A leucine flanked by arginines and tyrosines marks this site on the ribonuclease P protein component of an Acidobacteriota bacterium. It offers a greasy foothold on a largely basic surface, here faced by a 92-residue helical minibinder. All structures and binding effects described come from a prediction model, and none from laboratory measurement.

Target sequence: MDDERRFRGQERLHKRRQYLDVYGRGRKIHCRHFVVYVLENGLDHHRLGITVSRKVGKAVVRNKVKRRLREVFRASKPNWNVHFDIVLNVKRSAAEAVFQSLWTDFREALRRLEEEGHAGSCGSGPAATV

Starting binder: QFLSEEELEDVKILKKAYKKMQIEYNRLEKRVKASPSPEDEEMLSALREFMDRYEAFFAAIAAGSSEGLSDTMDMLLGMATVLLNGDDDDDQ

Predicted starting complex, target first:
Amino acid sequence: MDDERRFRGQERLHKRRQYLDVYGRGRKIHCRHFVVYVLENGLDHHRLGITVSRKVGKAVVRNKVKRRLREVFRASKPNWNVHFDIVLNVKRSAAEAVFQSLWTDFREALRRLEEEGHAGSCGSGPAATV
Amino acid sequence: QFLSEEELEDVKILKKAYKKMQIEYNRLEKRVKASPSPEDEEMLSALREFMDRYEAFFAAIAAGSSEGLSDTMDMLLGMATVLLNGDDDDDQ
Repeated sequence: MDDERRFRGQERLHKRRQYLDVYGRGRKIHCRHFVVYVLENGLDHHRLGITVSRKVGKAVVRNKVKRRLREVFRASKPNWNVHFDIVLNVKRSAAEAVFQSLWTDFREALRRLEEEGHAGSCGSGPAATV
Repeated sequence: QFLSEEELEDVKILKKAYKKMQIEYNRLEKRVKASPSPEDEEMLSALREFMDRYEAFFAAIAAGSSEGLSDTMDMLLGMATVLLNGDDDDDQ
């Protein structure tokens, strides 16, 4: 029952090319603690990649931020008919952000995508009511 | 338009990533020439596109431009972590 909220290996961007595609062709959404890059992937699930440069902190700090953002993704990955490859490019402020702030940023980015009517659900833009 | 010591260090990281892109581009170009494949050709195009972005950034710094440099530098640093270290947390 919790499979939709679990972070699985197939839900990770593994290859350098996948990251480069998202950075190169993806839509950019600025948040407080990270920039979200999204690119439609045509799969039946979302995939997540996280980049944390050295400016954010030492390896322990960077790994902690990655783990927390993977948890944010697991807890809030959208249940949409259109799926995305998502890269979170982490800002320095994320090192000291509380989990709720990271969660709020991610959900706001998803809300912006959904409101544009292109990312939310296949055929659900105006939702058949209009 | 003066870069801080931290920003100068970040530029060194970007130059290293760009050099690695050049090496990979040359290797991939040779491979595509010898044995064409759509996957390799798409990767070659992606590398060229990113190298163009790095080159534009370096040109902007040389020209003394400061507009949008922080956002561009952050993006390029994110790409550098992928190119130099992969997507994992290997801080060797």

The binder's second helix lies along the target helix bearing Arg16, Arg17, Leu20 and Tyr23. Its third helix also meets that helix and extends to the target's strands and loops. Each candidate changes binder residues in the baseline, the best design so far.

## Candidate 1

Leu77, which grazes the target's Ser53 and Lys55, changes to Tyr, and Leu83, resting on target Arg16 and Leu20, to Val. The pair is predicted to be beneficial and enters the baseline. Tyr77 settles against both neighbours, while Val83 keeps the leucine's partners. The broad ring probably covers the lysine's aliphatic stem better, though neither change is tested alone.

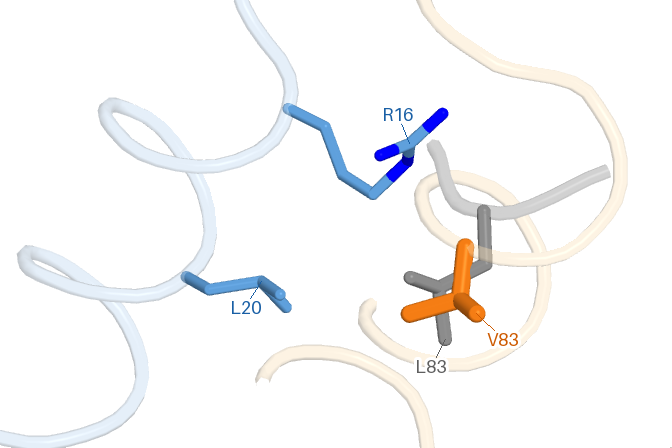
Leu83 to Val beside target Arg16 and Leu20, with the old side chain gray, the new one orange and target residues blue. These views use one predicted model apiece and draw its polar contacts as dashes; the description keeps to bonds found in a majority of the models.

## Candidate 2

Arg31, which has no lasting target contact, changes to Lys, and Arg53, hydrogen-bonded to the backbone of target Gly24, to Tyr. The predicted effect is neutral, so the baseline stays. Lys31 remains uninvolved and Tyr53 only brushes Gly24, suggesting that the hydrogen bond contributes little.

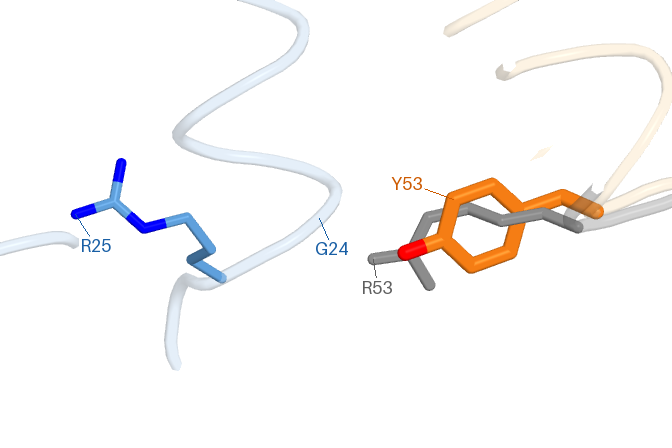
Arg53 to Tyr near target Gly24 and Arg25.

## Candidate 3

Asp74 changes to Asn and Val82 to Trp. The aspartate forms a salt bridge with target Lys55 and a backbone hydrogen bond to target Asn89; the valine nestles against the target's Arg16, Tyr19 and Leu20. Predicted binding is far weaker, and the candidate is dropped. The model cannot place it reliably. An indole may be too large for the valine's space, although the lost charge could also matter.

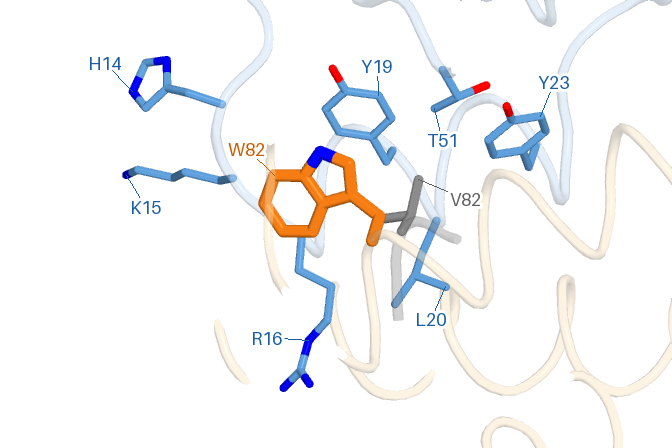
Val82 to Trp among target residues including Arg16, Tyr19 and Leu20.

## Candidate 4

Met43, lying against target Arg16, changes to Gln, alongside Val82 to Trp. This candidate is predicted to bind much more weakly and is discarded. Gln43 scarcely reaches Arg16. Trp82 leaves target Leu20, extends to His14 and Lys15, and hydrogen-bonds to Tyr19. The binder shifts and its Asp74 loses the salt bridge to target Lys55. Since candidate 3 shares the tryptophan, excess bulk is the likely cause.

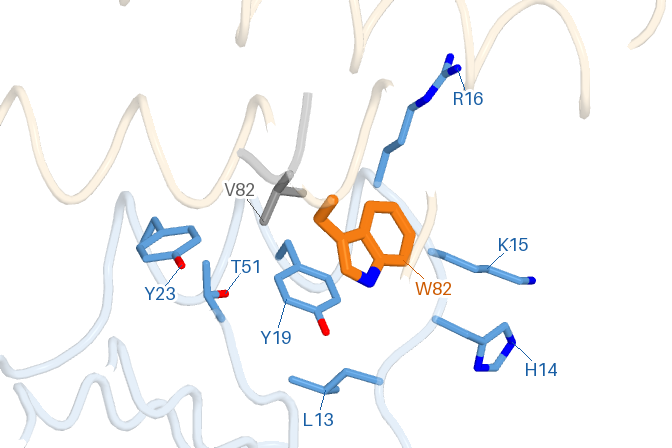
Val82 to Trp near target His14, Lys15, Arg16 and Tyr19.

## Candidate 5

Glu42 changes to Lys, Glu49 to Pro, Asp71 to Gln and Asp90 to Glu. Glu42 pairs with target Arg16, and Asp71 hydrogen-bonds to target His30. Glu49 skims the target's Leu20 and Gly24, and Asp90 its Asn63 and Lys66. The set is predicted to be deleterious and is not kept. Lys42 lies against target Arg17, Gln71 touches His30 without the hydrogen bond, and Pro49 and Glu90 make no lasting contact. Like charges, the lost bond and a proline within a helix could each contribute.

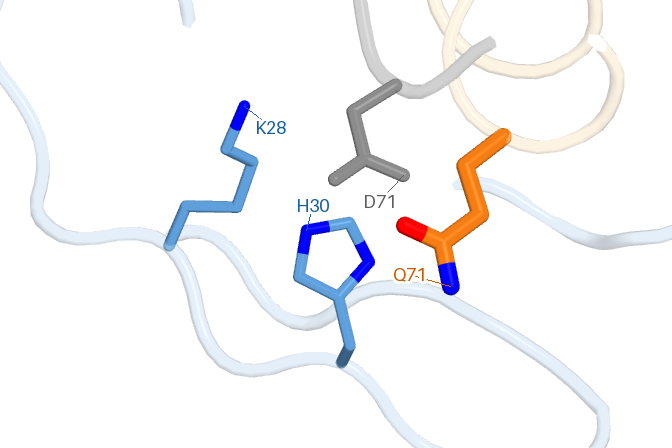
Asp71 to Gln beside target Lys28 and His30.

## Candidate 6

Ala46, just within reach of target Arg16 and Leu20, changes to Asp, and Arg53, bonded to target Gly24, to Tyr. The result is predicted to bind more tightly and becomes the baseline. Asp46 rests on Leu20, while Tyr53 again only brushes Gly24. Because the tyrosine brought no gain in candidate 2, the aspartate is the likelier contributor. Its charge may suit the nearby arginines, although it forms no salt bridge in this pose.

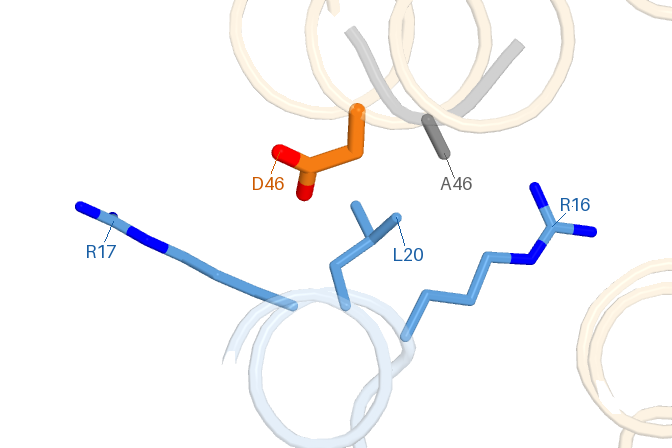
Ala46 to Asp beside target Arg16, Arg17 and Leu20.

## Candidate 7

Glu49, touching target Leu20, changes to Ala, and Phe50, against target Arg16 and Leu20, to Tyr. Asp89, paired with target Arg70, changes to Gln. Binding is predicted to be essentially unchanged, and the baseline stands. Ala49 retains its contact, Tyr50 adds hydrogen bonds to the backbone of Arg16 and Leu20, and Gln89 meets target Arg8 and Lys66. The added bonds may merely replace bonds to water.

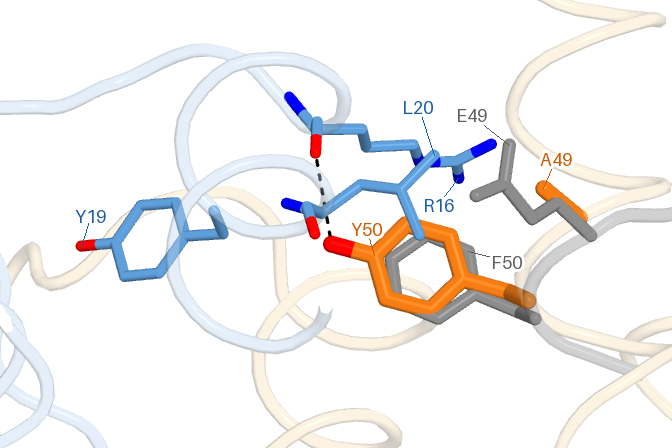
Phe50 to Tyr and Glu49 to Ala near target Arg16, Tyr19 and Leu20.

## Candidate 8

Met75, which leans on target Tyr23, changes to Trp, and Asp90, fringing target Arg62 and Asn63, to Asn. The prediction is strongly deleterious, and both are set aside. Trp75 reaches target Tyr37 as well as Tyr23, and Asn90 has no lasting partner. Elsewhere, binder Glu24 and Phe50 lose target Arg16, so the rigid indole may disturb how the helices sit.

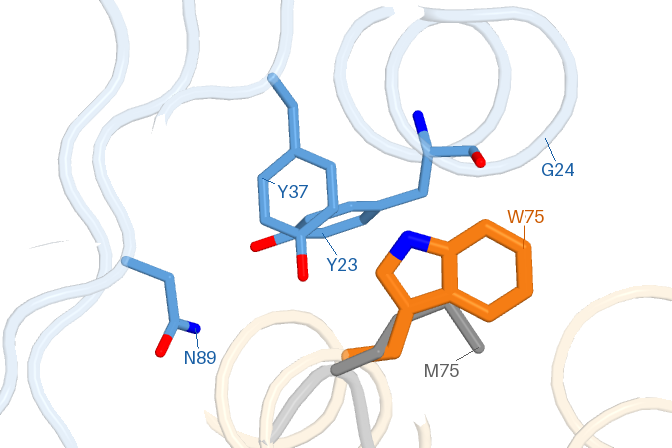
Met75 to Trp beside target Tyr23, Gly24, Tyr37 and Asn89.

## Candidate 9

Ser45 changes to Glu, Glu49 to Ile and Ser65 to Asp. Only Glu49 has a steady partner, target Leu20. Tighter binding is predicted, and all three changes are carried forward. Glu45 forms a salt bridge with target Arg17, Ile49 covers both Arg17 and Leu20, and Asp65 stays out of contact. The binder shifts, with its Asp46 now pairing with target Arg16 and Arg17. Acids near the charged tips and hydrocarbon against the leucine plausibly work together.

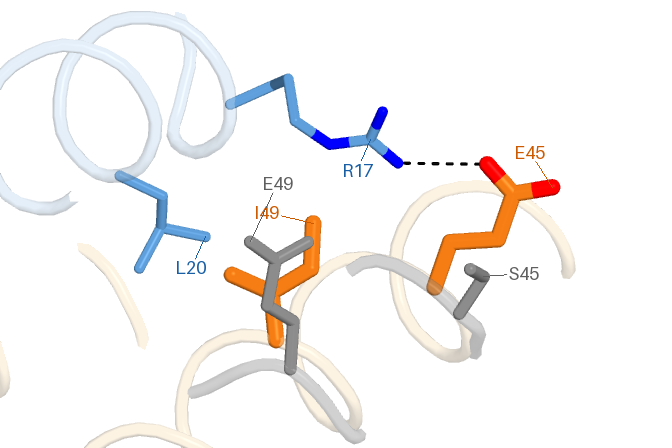
Glu49 to Ile and Ser45 to Glu facing target Arg17 and Leu20.

## Candidate 10

Ser35, clear of the target, changes to Ala; Met43, on target Arg16, to His; and Asp74, with its backbone hydrogen bond to target Asn89, to Leu. The candidate is predicted to bind more weakly and is not adopted. Ala35 remains free, His43 keeps Arg16, and Leu74 preserves the bond while gaining target Lys91. Binder Met79 loses target Tyr19, but the contacts offer no clear explanation.

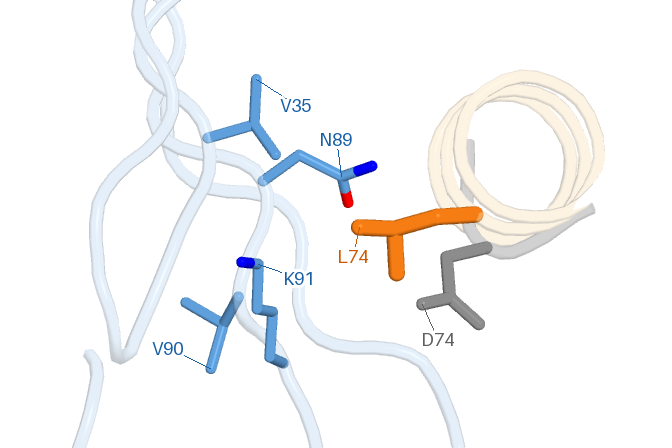
Asp74 to Leu near target Val35, Asn89, Val90 and Lys91.

## Candidate 11

Met43, against target Arg16, changes to His, and Asp71 to Ser. The aspartate hydrogen-bonds to target His30 and also touches Val35. Predicted binding falls sharply, leaving the baseline in place. His43 still meets Arg16, but Ser71 loses both partners and only skims target Lys28. Serine is probably too short to hold this end of the interface.

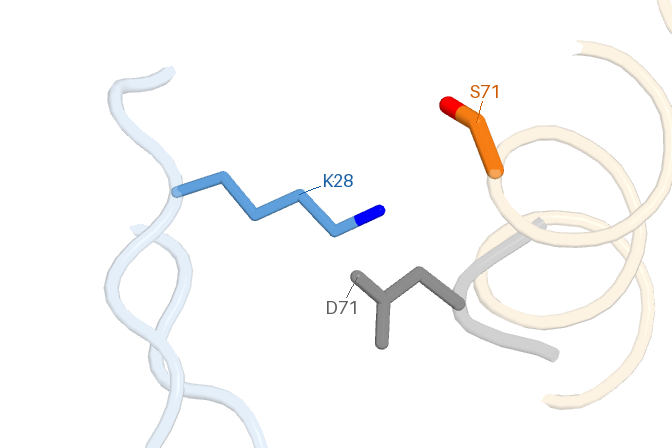
Asp71 to Ser near target Lys28, with the old binder superimposed on the new pose.

## Candidate 12

Asp46 changes to Trp and Asp87 to Leu. The former touches target Leu20 and forms salt bridges with Arg16 and Arg17; the latter pairs with target Lys66. Together they are predicted to be highly deleterious and are rejected. The binder moves, placing Trp46 on the target's Leu20, Asp21 and Gly24, and Leu87 on its Lys15, Arg16 and Tyr19. The new packing apparently cannot repay the lost charge pairing.

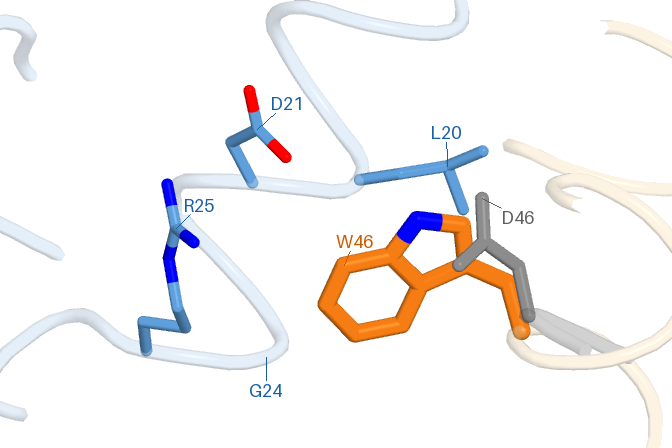
Asp46 to Trp near target Leu20, Asp21, Gly24 and Arg25, with the old binder superimposed on the new pose.

## Candidate 13

Tyr77, lying on target Lys55, changes to Gln. Gly78, in faint contact with the target's Thr51, Ser53 and Asn89, changes to Leu. Much weaker binding is predicted, and neither is retained. Gln77 loses the lysine, while Leu78 presses on the glycine's neighbours and target Val52. Binder Asp74 loses its backbone bond to Asn89, suggesting that the leucine props the helix away, though the missing ring may share responsibility.

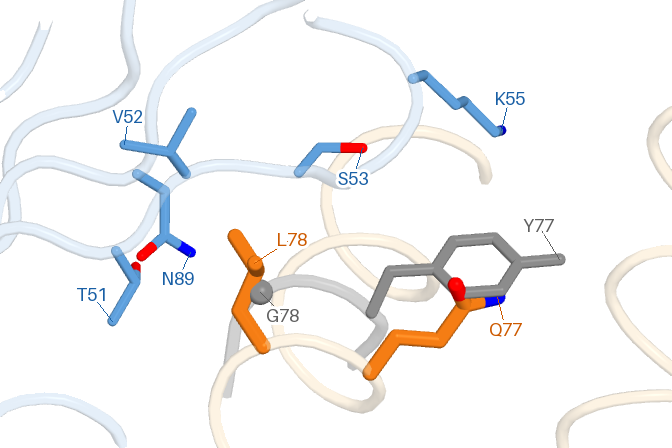
Gly78 to Leu and Tyr77 to Gln beside target Thr51, Val52, Ser53, Lys55 and Asn89.

## Candidate 14

Met43 changes to His, Glu45 to Gln, Phe50 to Val and Asp74 to Leu. The old residues contact the target's Arg16, Arg17, Leu20 and Asn89, respectively. The combination is predicted to be beneficial and forms the new baseline. His43 hydrogen-bonds to Arg16, Gln45 does so to Arg17, Val50 keeps Leu20, and Leu74 adds target Lys91. In the shifted pose, binder Tyr77 and Thr81 gain target Ser53. His43 and Leu74 also appeared in candidate 10, so their value seems to depend on context; the smaller Val50 may let the helices reseat.

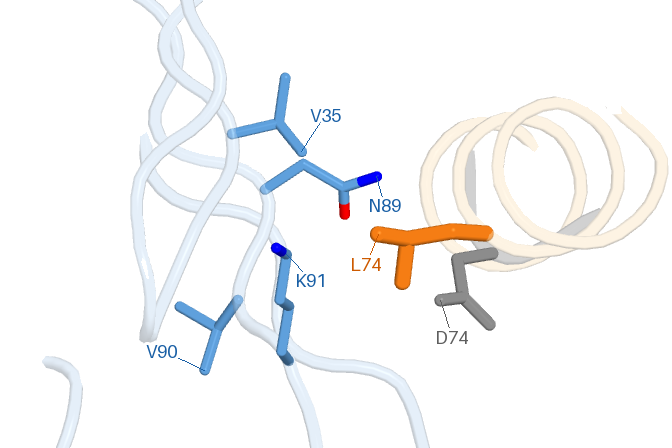
Asp74 to Leu beside target Val35, Asn89, Val90 and Lys91.

## Candidate 15

In the binder's tail, Gly86 and Asp89 each change to Ser. The glycine grazes target Arg54, and the aspartate target Asn63 and Lys66. The candidate is predicted to bind about as well, and the baseline is kept. Ser86 remains marginal and Ser89 loses contact, as might be expected of a loosely held segment.

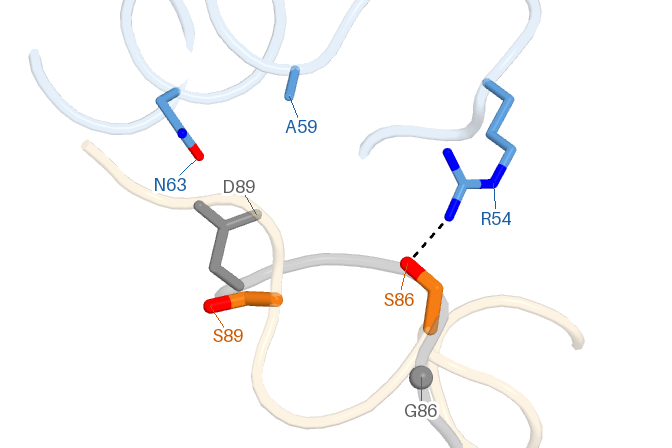
Asp89 to Ser and Gly86 to Ser near target Arg54, Ala59 and Asn63.

## Candidate 16

His43, hydrogen-bonded to target Arg16, changes to Trp, and Met75, against target Tyr23, to Leu. These changes are predicted to be neutral and are not carried forward. Trp43 lies on Arg16 without the bond, and Leu75 touches target Tyr23 and Tyr37. Leucine is close to methionine in size, which may explain why it is tolerated where tryptophan apparently was not.

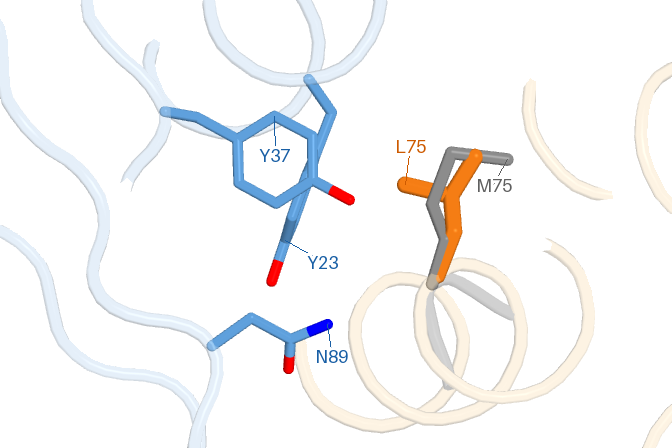
Met75 to Leu beside target Tyr23, Tyr37 and Asn89.

## Candidate 17

Ile49, covering target Arg17 and Leu20, changes to Thr, and Met79, on target Tyr23, to His. Asp87 changes to Thr and Asp88 to Leu; the former skims target Arg54 and Arg62, the latter target Lys66. The set is predicted to be severely deleterious and is dropped. No dependable pose emerges. Making hydrophobic contacts polar while removing acids near basic residues could be responsible, but the effects cannot be separated.

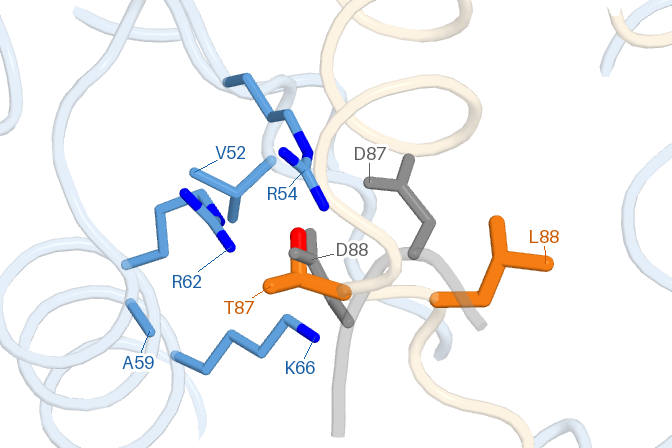
Asp87 to Thr and Asp88 to Leu near target Arg54, Arg62 and Lys66, with the variant superimposed on the earlier design's pose.

## Candidate 18

Gln45, hydrogen-bonded to target Arg17, changes to Tyr, and Ile49, against target Arg17 and Leu20, to Trp. Predicted binding hardly moves, so the baseline remains. Tyr45 has no steady partner, while Trp49 keeps Leu20 and trades Arg17 for target Gly24. This edge seems to have room for a ring, whose packing may offset the lost contacts.

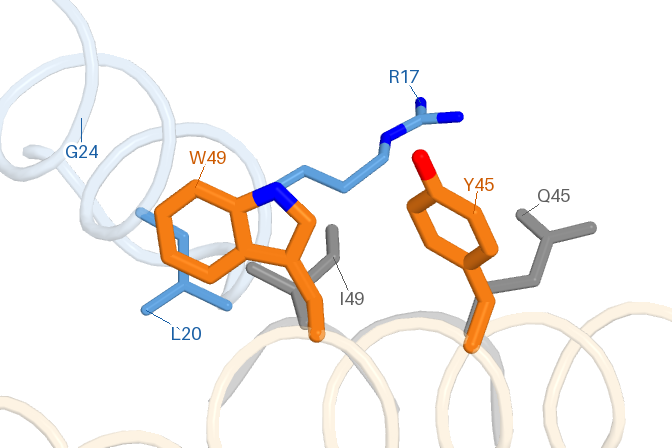
Ile49 to Trp and Gln45 to Tyr near target Arg17, Leu20 and Gly24.

## What the target favors

The best design is candidate 14, which accumulates changes from candidates 1, 6 and 9. It is predicted to bind far more tightly than the start, with a confidently modelled interface.

Final binder: QFLSEEELEDVKILKKAYKKMQIEYNRLEKRVKASPSPEDEEHLQDLRIVMDYYEAFFAAIAAGDSEGLSDTMLMLYGMATVVLNGDDDDDQ

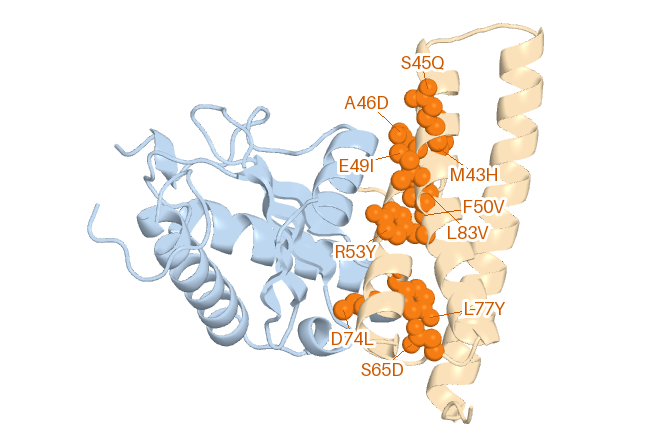
The final complex, with the target pale blue, the binder pale orange and side chains that differ from the start as orange spheres.

The predictions favor a hydrophobic centre with a polar rim, although every inference rests on changes made in groups. Binder Ile49, Val50 and Val82 surround target Leu20, and position 82 appears to need a compact side chain. Met75 and Met79 cover target Tyr23, with leucine tolerated at 75. Facing the target's Arg16 and Arg17, an acid is favored at binder position 46, while 43 and 45 accept varied side chains.

Along the rest of the third helix, the predictions favor Asp71 against target His30, an aromatic ring at 77 over target Ser53 and Lys55, and glycine at 78. Binder Thr81 also meets Ser53, and position 74 keeps its backbone bond to target Asn89 as either aspartate or leucine. From the first helix, Asp10 pairs with target Lys55.

The predictions disfavor tryptophan at binder positions 46, 75 and 82, leucine at 78, serine at 71, and combinations that make the hydrophobic centre polar while stripping acids from the tail. Extra contacts seem useful only when the helices can still sit closely against the target.